Biochemist: The target is a NIPSNAP protein: MGRVVSVHEYELRPGVEPADFERALGDAERRGLFDLPGLSEHHFLRGLKGARRGGYAAVWIFESREAWEKLWGPPGAPLPPSHYPPKWQVWENEILAPMLSQDPDTIRFTSYEEVRH

The starting nanobody is: QLQLVESGGGLVQPGGSLRLSCEASGFTVSTVAMGWYRQAPGKQRELVAFILRSGFTFYADSVKGRFTISRDNAKNTVYLQMNSLRPEDTAIYYCAALGLRGYPGKDYWGKGTPVTVSS

Structure prediction before any mutation:
């Protein structure tokens, strides 16, 4: 039973300082916005080296494919954003949208299923 | 129909104060992030301050301690109180609704209100 790992990459809106974004991340944590069913871990990261040096990312780890699909729908038939958990909608609409770049191409996400060997 | 109308700009001496107002129609200011930008002649438009839906506020380093963003939900208005004004604060000040529709959100801009700080 493999976990699902989603990686979200963020570009800050010009004028938003790293410290201000990190303060907003802390506030989101304190408000429990990431207390979602089946989300077992999350990590906010800042790039140390490579193409994402200095950039922000989040890693979202879901306990199973089933738990992930229950929140977001299967990969071929995603649920509409109106069905996302209310806490996730708060995170996206109240924190990310105003603080990240408006260019849609600057926000990338990929969901990976853990491989077994 | 969405609209943002700024007012309160003008000419002021260094060290003086102004209060800018931004009245919104077509949406409720408490439901979105609101911000103030400014653009001086020959320069890029820059973020001055913004207030998240939650009420948390953020400021550019150049205005921290001097400017205060606030909102009055009853009047559907956002304010920028500007104290200890300096000549380098001279600019056209724009109100914006930030990230109003989706992620990354769509911004809506006012027409701007000019502020001149001169000795």
């Amino acid at each position: 039973m493999g976990r699902v790992v989603s990686v979200h990459e963020y570009e800050l809106r010009p004028g938003v300082e790293p410290a201000d974004f990190e303060r907003a991340l802390g506030d989101a944590e304190r408000r429990g916005l990431f207390d979602l069913p089946g989300l077992s871990e999350h990590h906010f990261l800042r790039g140390l080296k490579g193409a994402r040096r200095g950039g922000y990312a989040a890693v979202w780890i879901f306990e199973s494919r089933e738990a992930w699909e229950k929140l977001w729908g299967p990969p071929g038939a995603p649920l509409p954003p109106s069905h996302y958990p209310p806490k996730w909608q708060v995170w996206e609409n109240e924190i990310l949208a105003p603080m990240l770049s408006q260019d849609p191409d600057t926000i990338r996400f990929t969901s990976y299923e853990e491989v077994r060997h | 129909q969405l609209q943002l109308v700024e007012s309160g700009g003008g000419l002021v001496q260094p060290g003086g104060s102004l209060r800018l107002s931004c009245e919104a129609s077509g949406f409720t200011v408490s439901t979105v992030a609101m911000g103030w930008y400014r653009q001086a002649p020959g320069k890029q438009r820059e973020l001055v301050a913004f207030i998240l839906r939650s009420g948390f506020t953020f400021y550019a380093d150049s205005v921290k301690g001097r400017f205060t963003i606030s909102r009055d939900n009853a009047k559907n208005t956002v304010y920028l109180q500007m104290n200890s004004l300096r000549p380098e604060d001279t600019a056209i000040y724009y109100c914006a609704a930030l990230g109003l529709r989706g992620y990354p959100g769509k911004d809506y801009w006012g027409k701007g209100t000019p502020v001149t700080v001169s000795s």

Structural biologist: Every structure and binding effect here is computed, not measured.

Biochemist: Numbering each chain sequentially, what does Phe56→Tyr + Gly99→Thr + Tyr103→Gly do to the nanobody?

Structural biologist: Computed binding goes down sharply. Originally, Phe56 rests against target Asp27, Gly99 grazes target Arg13 and Ala97, and Tyr103 meets target Leu96, Leu100 and Ile107. The variant cannot be placed reliably, so the cause is unclear. The starting design remains our template.

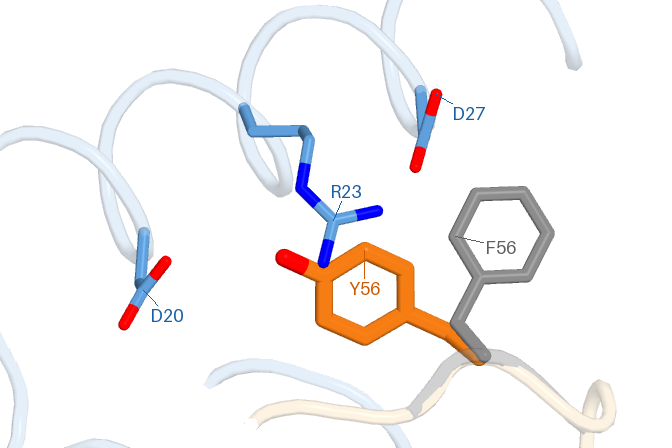
Phe56→Tyr overlaid on the template's pose near target Asp20, Arg23 and Asp27, with the old side chain gray, the new orange and target residues blue. These views use one predicted model apiece and draw its polar contacts as dashes; only those that persist from model to model count as bonds in the text.

Biochemist: What about Thr31→Ser + Tyr103→Leu + Lys106→Arg?

Structural biologist: The calculation strongly favors it, making it the template. In CDR3, Lys106 only brushes target Gln102, whereas Arg106 lies against target Gln102 and Asp103 and hydrogen-bonds to the backbone of Ala97, Leu100 and Ser101. Arginine's branched tip suits backbone carbonyls, perhaps outweighing repulsion from target Arg13. Binder Arg101 also gains a salt bridge to target Asp103.

Leu103 gives up tyrosine's hydrophobic contacts, binder Leu98 and Asp107 let go of target Pro98 and Gln102 respectively, and position 31 makes no lasting contact either way. No mutation can take sole credit.

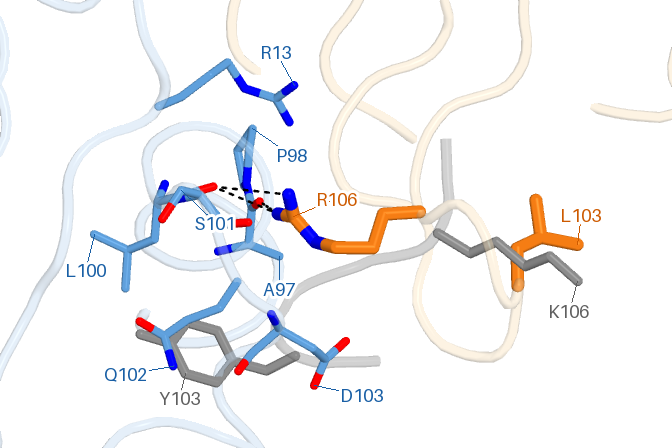
Lys106→Arg and Tyr103→Leu, with target Arg13, Ala97 and Leu100 through Asp103.

Biochemist: And Phe50→Ile + Arg106→Tyr + Asp107→Tyr?

Structural biologist: That is predicted to impair binding severely. It replaces the ring against target Val16 and Met99, the arginine bonded to the target backbone, and the acid paired with target Arg13. Any of these could matter, but no dependable complex emerges to inspect.

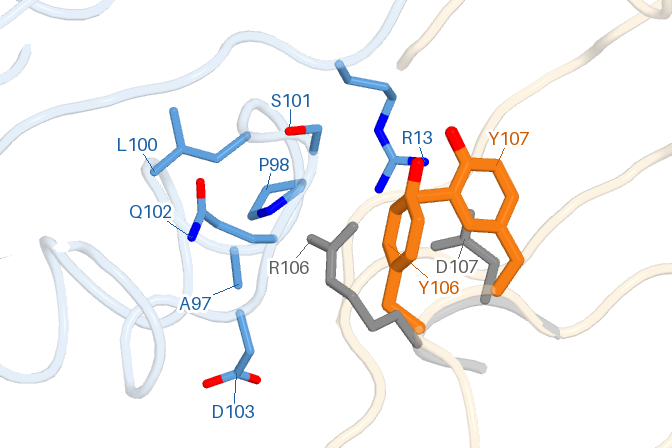
Arg106→Tyr and Asp107→Tyr overlaid on the template's pose near target Arg13, Ala97 and Gln102.

Biochemist: How does Phe56→Met + Leu98→Ile + Asp107→Gly fare?

Structural biologist: It is strongly disfavored by the calculation, and its placement is uncertain. In the template, Phe56 touches target Asp27, while Leu98 and Asp107 engage target Arg13. Glycine cannot keep that salt bridge, which may contribute.

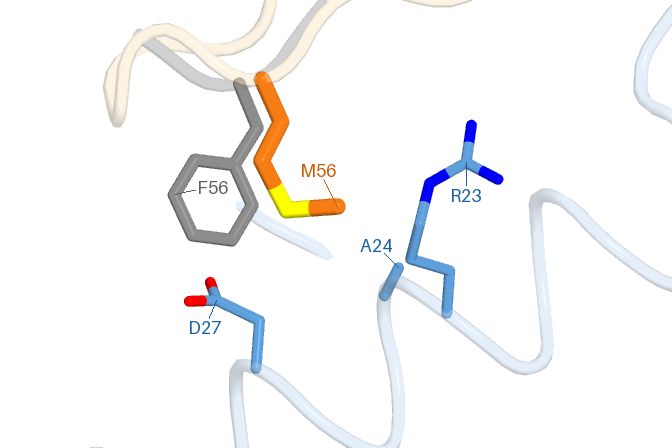
Phe56→Met beside target Arg23, Ala24 and Asp27.

Biochemist: What happens with Arg53→Pro + Phe56→Leu?

Structural biologist: Computed binding goes up substantially, and this becomes the template. In CDR2, Pro53 still touches target Glu94, although arginine's salt bridge is gone, and Leu56 takes over the contact with target Asp27. Binder Leu98 regains target Pro98, and binder Asp61 no longer sits close to the like-charged target Glu17. Proline may stiffen the loop in a useful shape, or leucine may fit more easily; their effects are not separated.

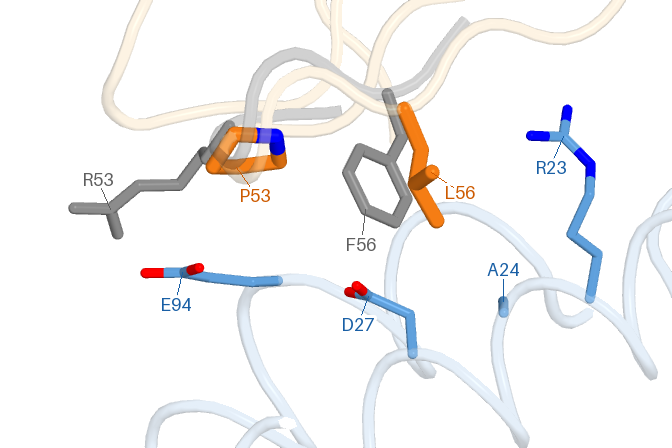
Phe56→Leu and Arg53→Pro, with target Arg23, Ala24, Asp27 and Glu94.

Biochemist: And Pro53→Leu + Phe58→Leu?

Structural biologist: Computed binding goes down steeply. Phe58 spans target Asp20, Arg23 and Met99, but Leu58 reaches only Asp20, suggesting that the broad ring covers this helical surface better. Leu53 still meets target Glu94 but lacks proline's rigidity. Binder Leu56 and Leu98 also lose target Asp27 and Pro98, respectively.

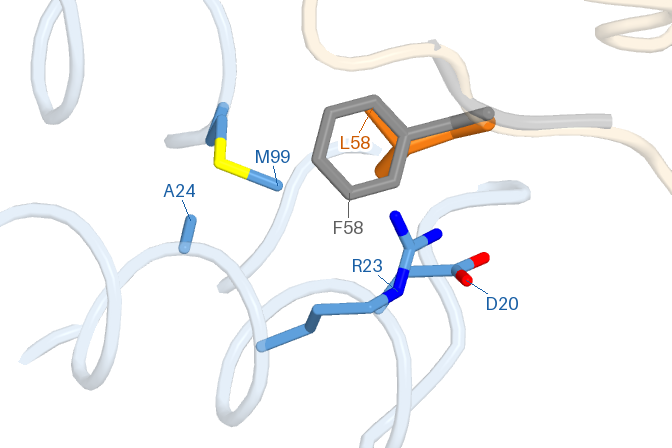
Phe58→Leu among target Asp20, Arg23, Ala24 and Met99.

Biochemist: What does Leu52→Val + Asp107→Trp do?

Structural biologist: It is predicted to impair binding greatly. Leu52 nestles against target Pro98 and Met99, which the shorter valine may not reach, and tryptophan offers target Arg13 no negative charge. Both explanations are inferences, since the variant has no trustworthy pose.

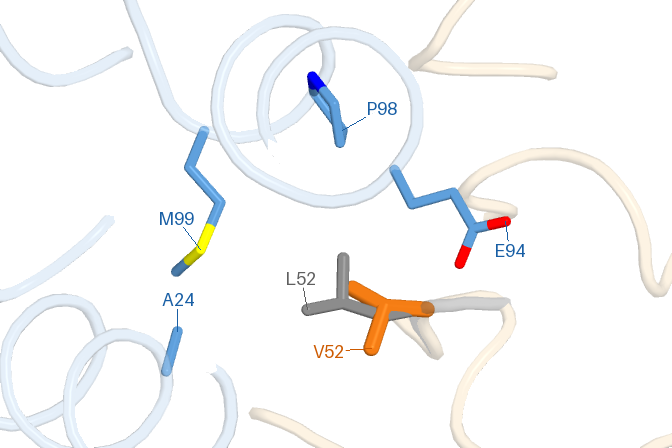
Leu52→Val overlaid on the template's pose near target Ala24, Glu94, Pro98 and Met99.

Biochemist: How about Ser54→Tyr + Leu98→Asp?

Structural biologist: The calculation heavily disfavors it. Ser54 skims target Asp27, Arg31 and Glu94, where tyrosine might be crowded. Leu98 leans on target Arg13 and Pro98; aspartate could complement the arginine but poorly matches the nonpolar proline. The new contacts are too uncertain to tell.

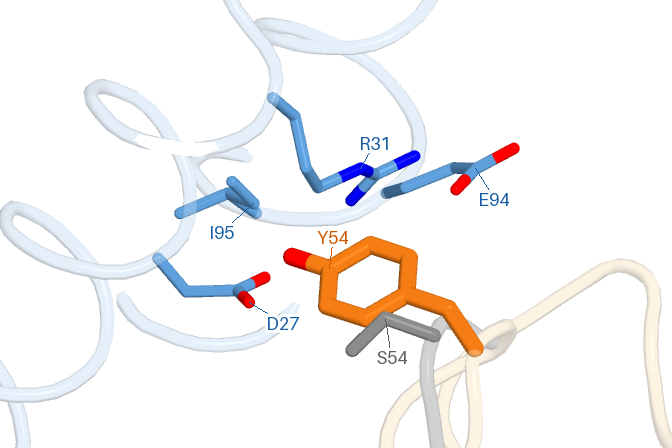
Ser54→Tyr overlaid on the template's pose near target Asp27, Arg31, Glu94 and Ile95.

Biochemist: And Arg106→Ile + Asp107→Tyr?

Structural biologist: Computed binding goes far down, with no reliable arrangement of the complex. Isoleucine's side chain cannot hydrogen-bond to the backbone of target Ala97 and Leu100, and tyrosine cannot form the salt bridge with target Arg13. Losing these neighboring polar links is a plausible cause.

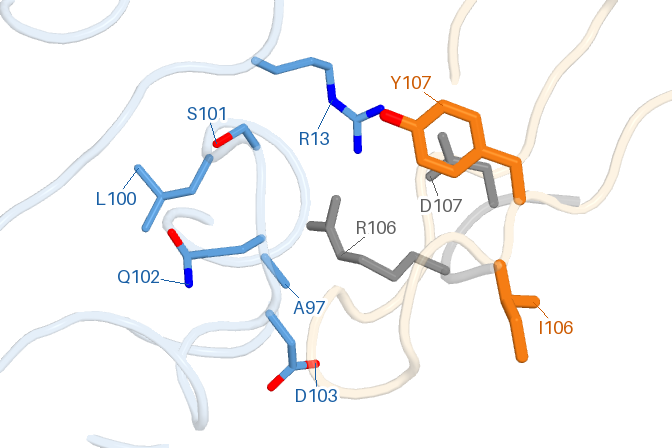
Arg106→Ile and Asp107→Tyr overlaid on the template's pose near target Arg13, Ala97 and Leu100.

Biochemist: What about Leu100→His + Gly102→Asp in the binder's CDR3?

Structural biologist: This design is predicted to impair binding. Neither position holds a steady target contact, before or after. Elsewhere, binder Leu52 loses target Met99, binder Leu98 loses target Arg13, and binder Arg101 loses its salt bridge to target Asp103, so the effect may be indirect, through loop shape.

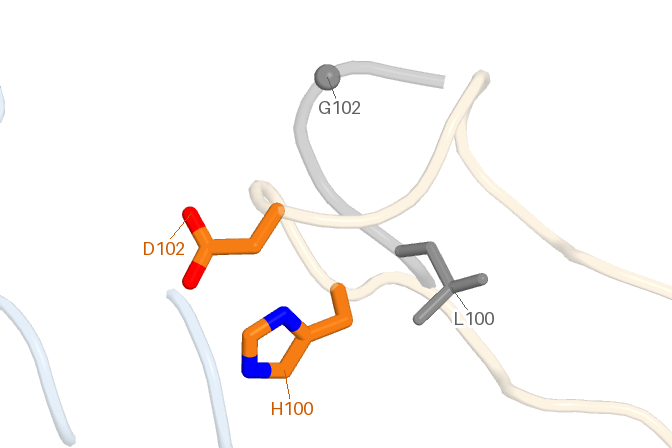
Leu100→His and Gly102→Asp, with no target residue near enough to draw.

Biochemist: How does Pro53→Leu + Gly105→Asn + Arg106→Gly compare?

Structural biologist: It is strongly disfavored by the calculation. Leu53 keeps the contact with target Glu94, but Gly106 loses arginine's bonds to the target backbone and merely grazes target Gln102, as Asn105 now does. Binder Arg101 also loses salt bridges to target Glu92 and Asp103, suggesting a wider loosening of CDR3.

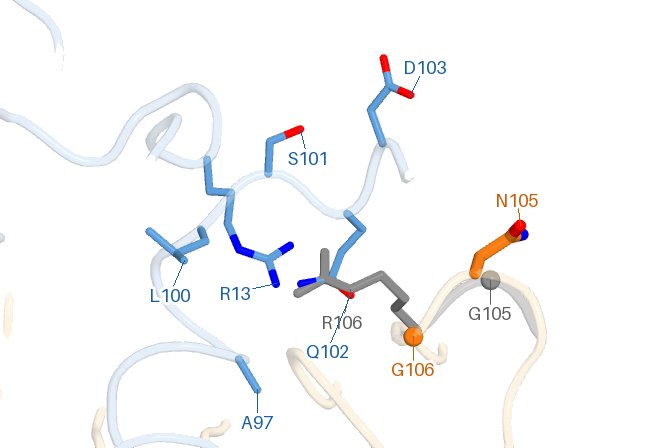
Arg106→Gly and Gly105→Asn, with target Arg13, Ala97 and Leu100 through Asp103.

Biochemist: And Leu100→His + Gly105→Ser?

Structural biologist: Computed binding goes down. Neither the old residues nor the new ones consistently touch the target, so the contacts do not explain it.

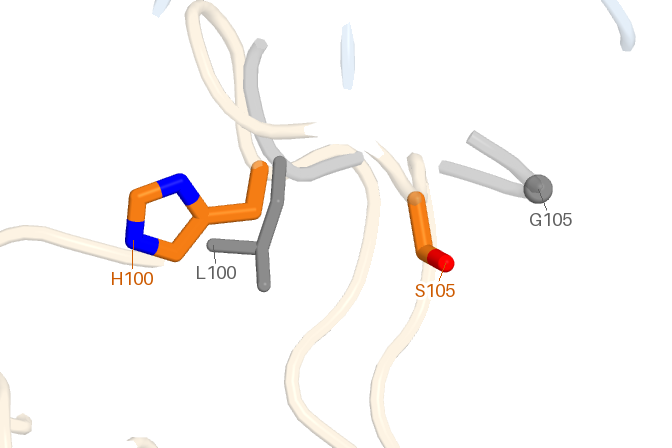
Leu100→His and Gly105→Ser, with no target residue within drawing range.

Biochemist: What comes of Leu98→Ile + Asp107→Glu?

Structural biologist: The calculation disfavors it. Ile98 still touches target Arg13 and Pro98, and Glu107 keeps the salt bridge to Arg13. Binder Leu52 loses target Met99, while binder Arg106 gains target Asp103. With the chemistry conserved, side-chain branching or length may be what matters.

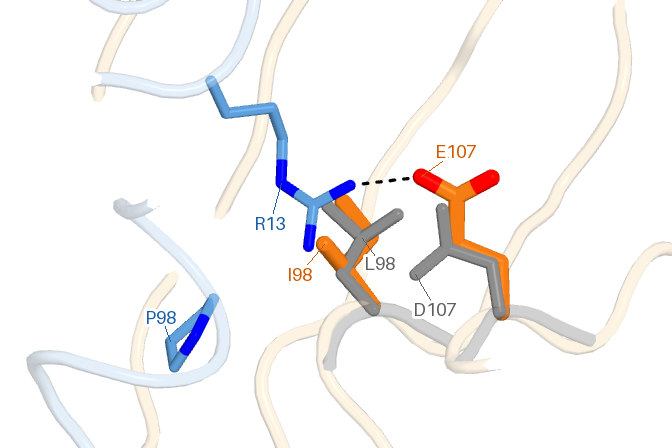
Leu98→Ile and Asp107→Glu beside target Arg13 and Pro98.

Biochemist: How about Ser31→Thr + Leu100→His?

Structural biologist: The pair is predicted to impair binding. Neither site steadily engages the target in either design, though binder Arg101 loses its salt bridge to target Glu92 and binder Arg106 picks up target Asp103. All three designs with His100 fall behind, which casts suspicion on it, but it never appears alone.

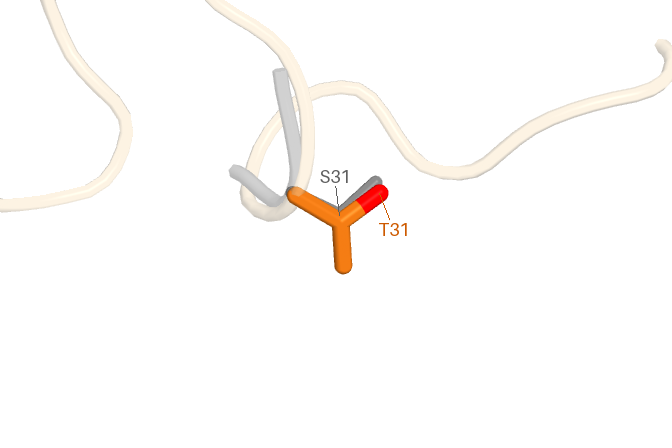
Ser31→Thr, with no target residue close enough to show.

Biochemist: And Pro53→His + Gly99→Ser?

Structural biologist: Computed binding goes down markedly. His53 still meets target Glu94, and where Gly99 only skims the surface, Ser99 hydrogen-bonds to target Arg13 and the Ala97 backbone. However, binder Arg101 loses its links to target Glu92, Asn93 and Asp103. The new bonds may not repay those losses or the removal of proline.

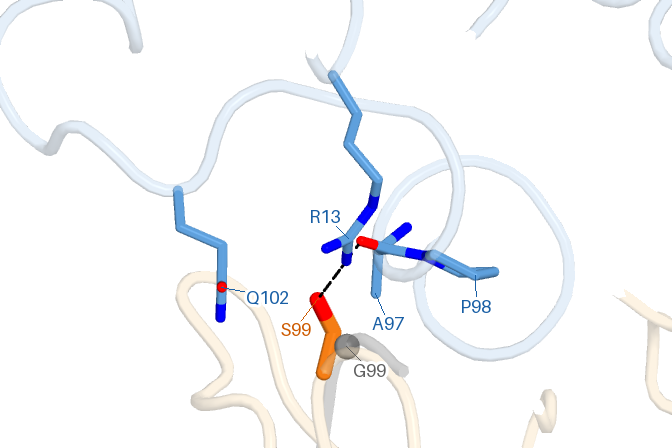
Gly99→Ser among target Arg13, Ala97, Pro98 and Gln102.

Biochemist: What does Leu56→Phe + Arg106→Gly do?

Structural biologist: The calculation strongly disfavors it and gives no convincing pose. It restores the earlier ring at the position facing target Asp27 and removes the arginine that bonds to the backbone of target Ala97 and Leu100. Either could contribute.

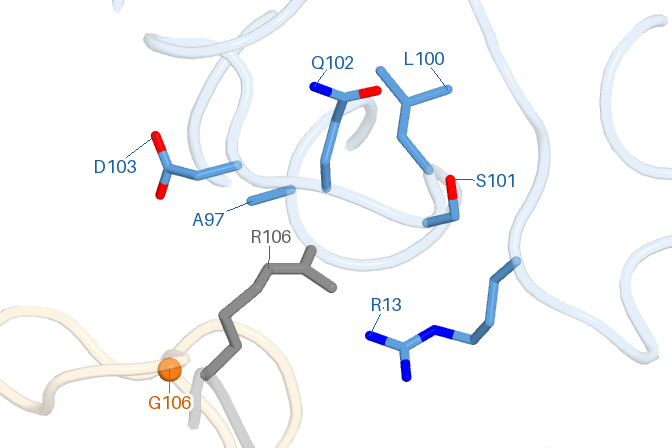
Arg106→Gly overlaid on the template's pose near target Arg13, Ala97, Leu100 and Gln102.

Biochemist: Which design is best overall?

Structural biologist: The one carrying Thr31→Ser + Arg53→Pro + Phe56→Leu + Tyr103→Leu + Lys106→Arg, whose predicted binding is far better than the start's and whose interface is confidently modelled: QLQLVESGGGLVQPGGSLRLSCEASGFTVSSVAMGWYRQAPGKQRELVAFILPSGLTFYADSVKGRFTISRDNAKNTVYLQMNSLRPEDTAIYYCAALGLRGLPGRDYWGKGTPVTVSS

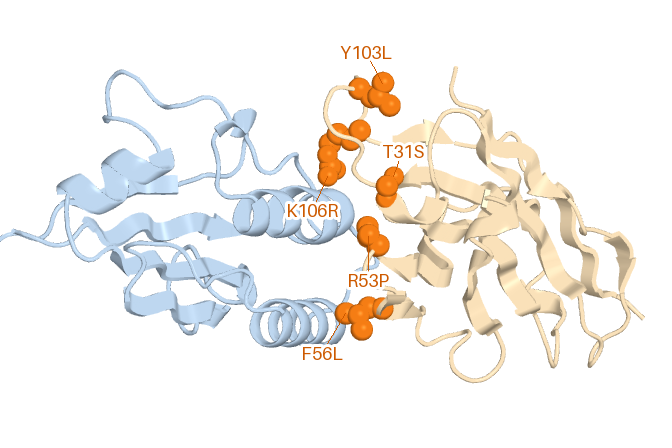
The whole final complex, target pale blue and binder pale orange, with side chains that differ from the start as orange spheres.

Biochemist: So what does this target want from a binder?

Structural biologist: The predictions favor a largely nonpolar CDR2 face: Phe50, Leu52 and Phe58 around target Met99 and its surroundings, proline at 53 against target Glu94, and leucine at 56 against target Asp27. Binder Thr57 adds a backbone hydrogen bond to target Arg23.

In CDR3, they favor leucine at 98 against target Arg13 and Pro98, plus well-placed charges: Arg101 for target Glu92, Asp103 and Asp105, Arg106 for the backbone of target Ala97 and Leu100, and Asp107 for target Arg13.

They disfavor designs that shrink binder residues 50, 52 or 58, replace Pro53, Leu98, Arg106 or Asp107, enlarge Gly99, or put histidine at 100. Because the mutations come in groups, each single-position preference remains an inference.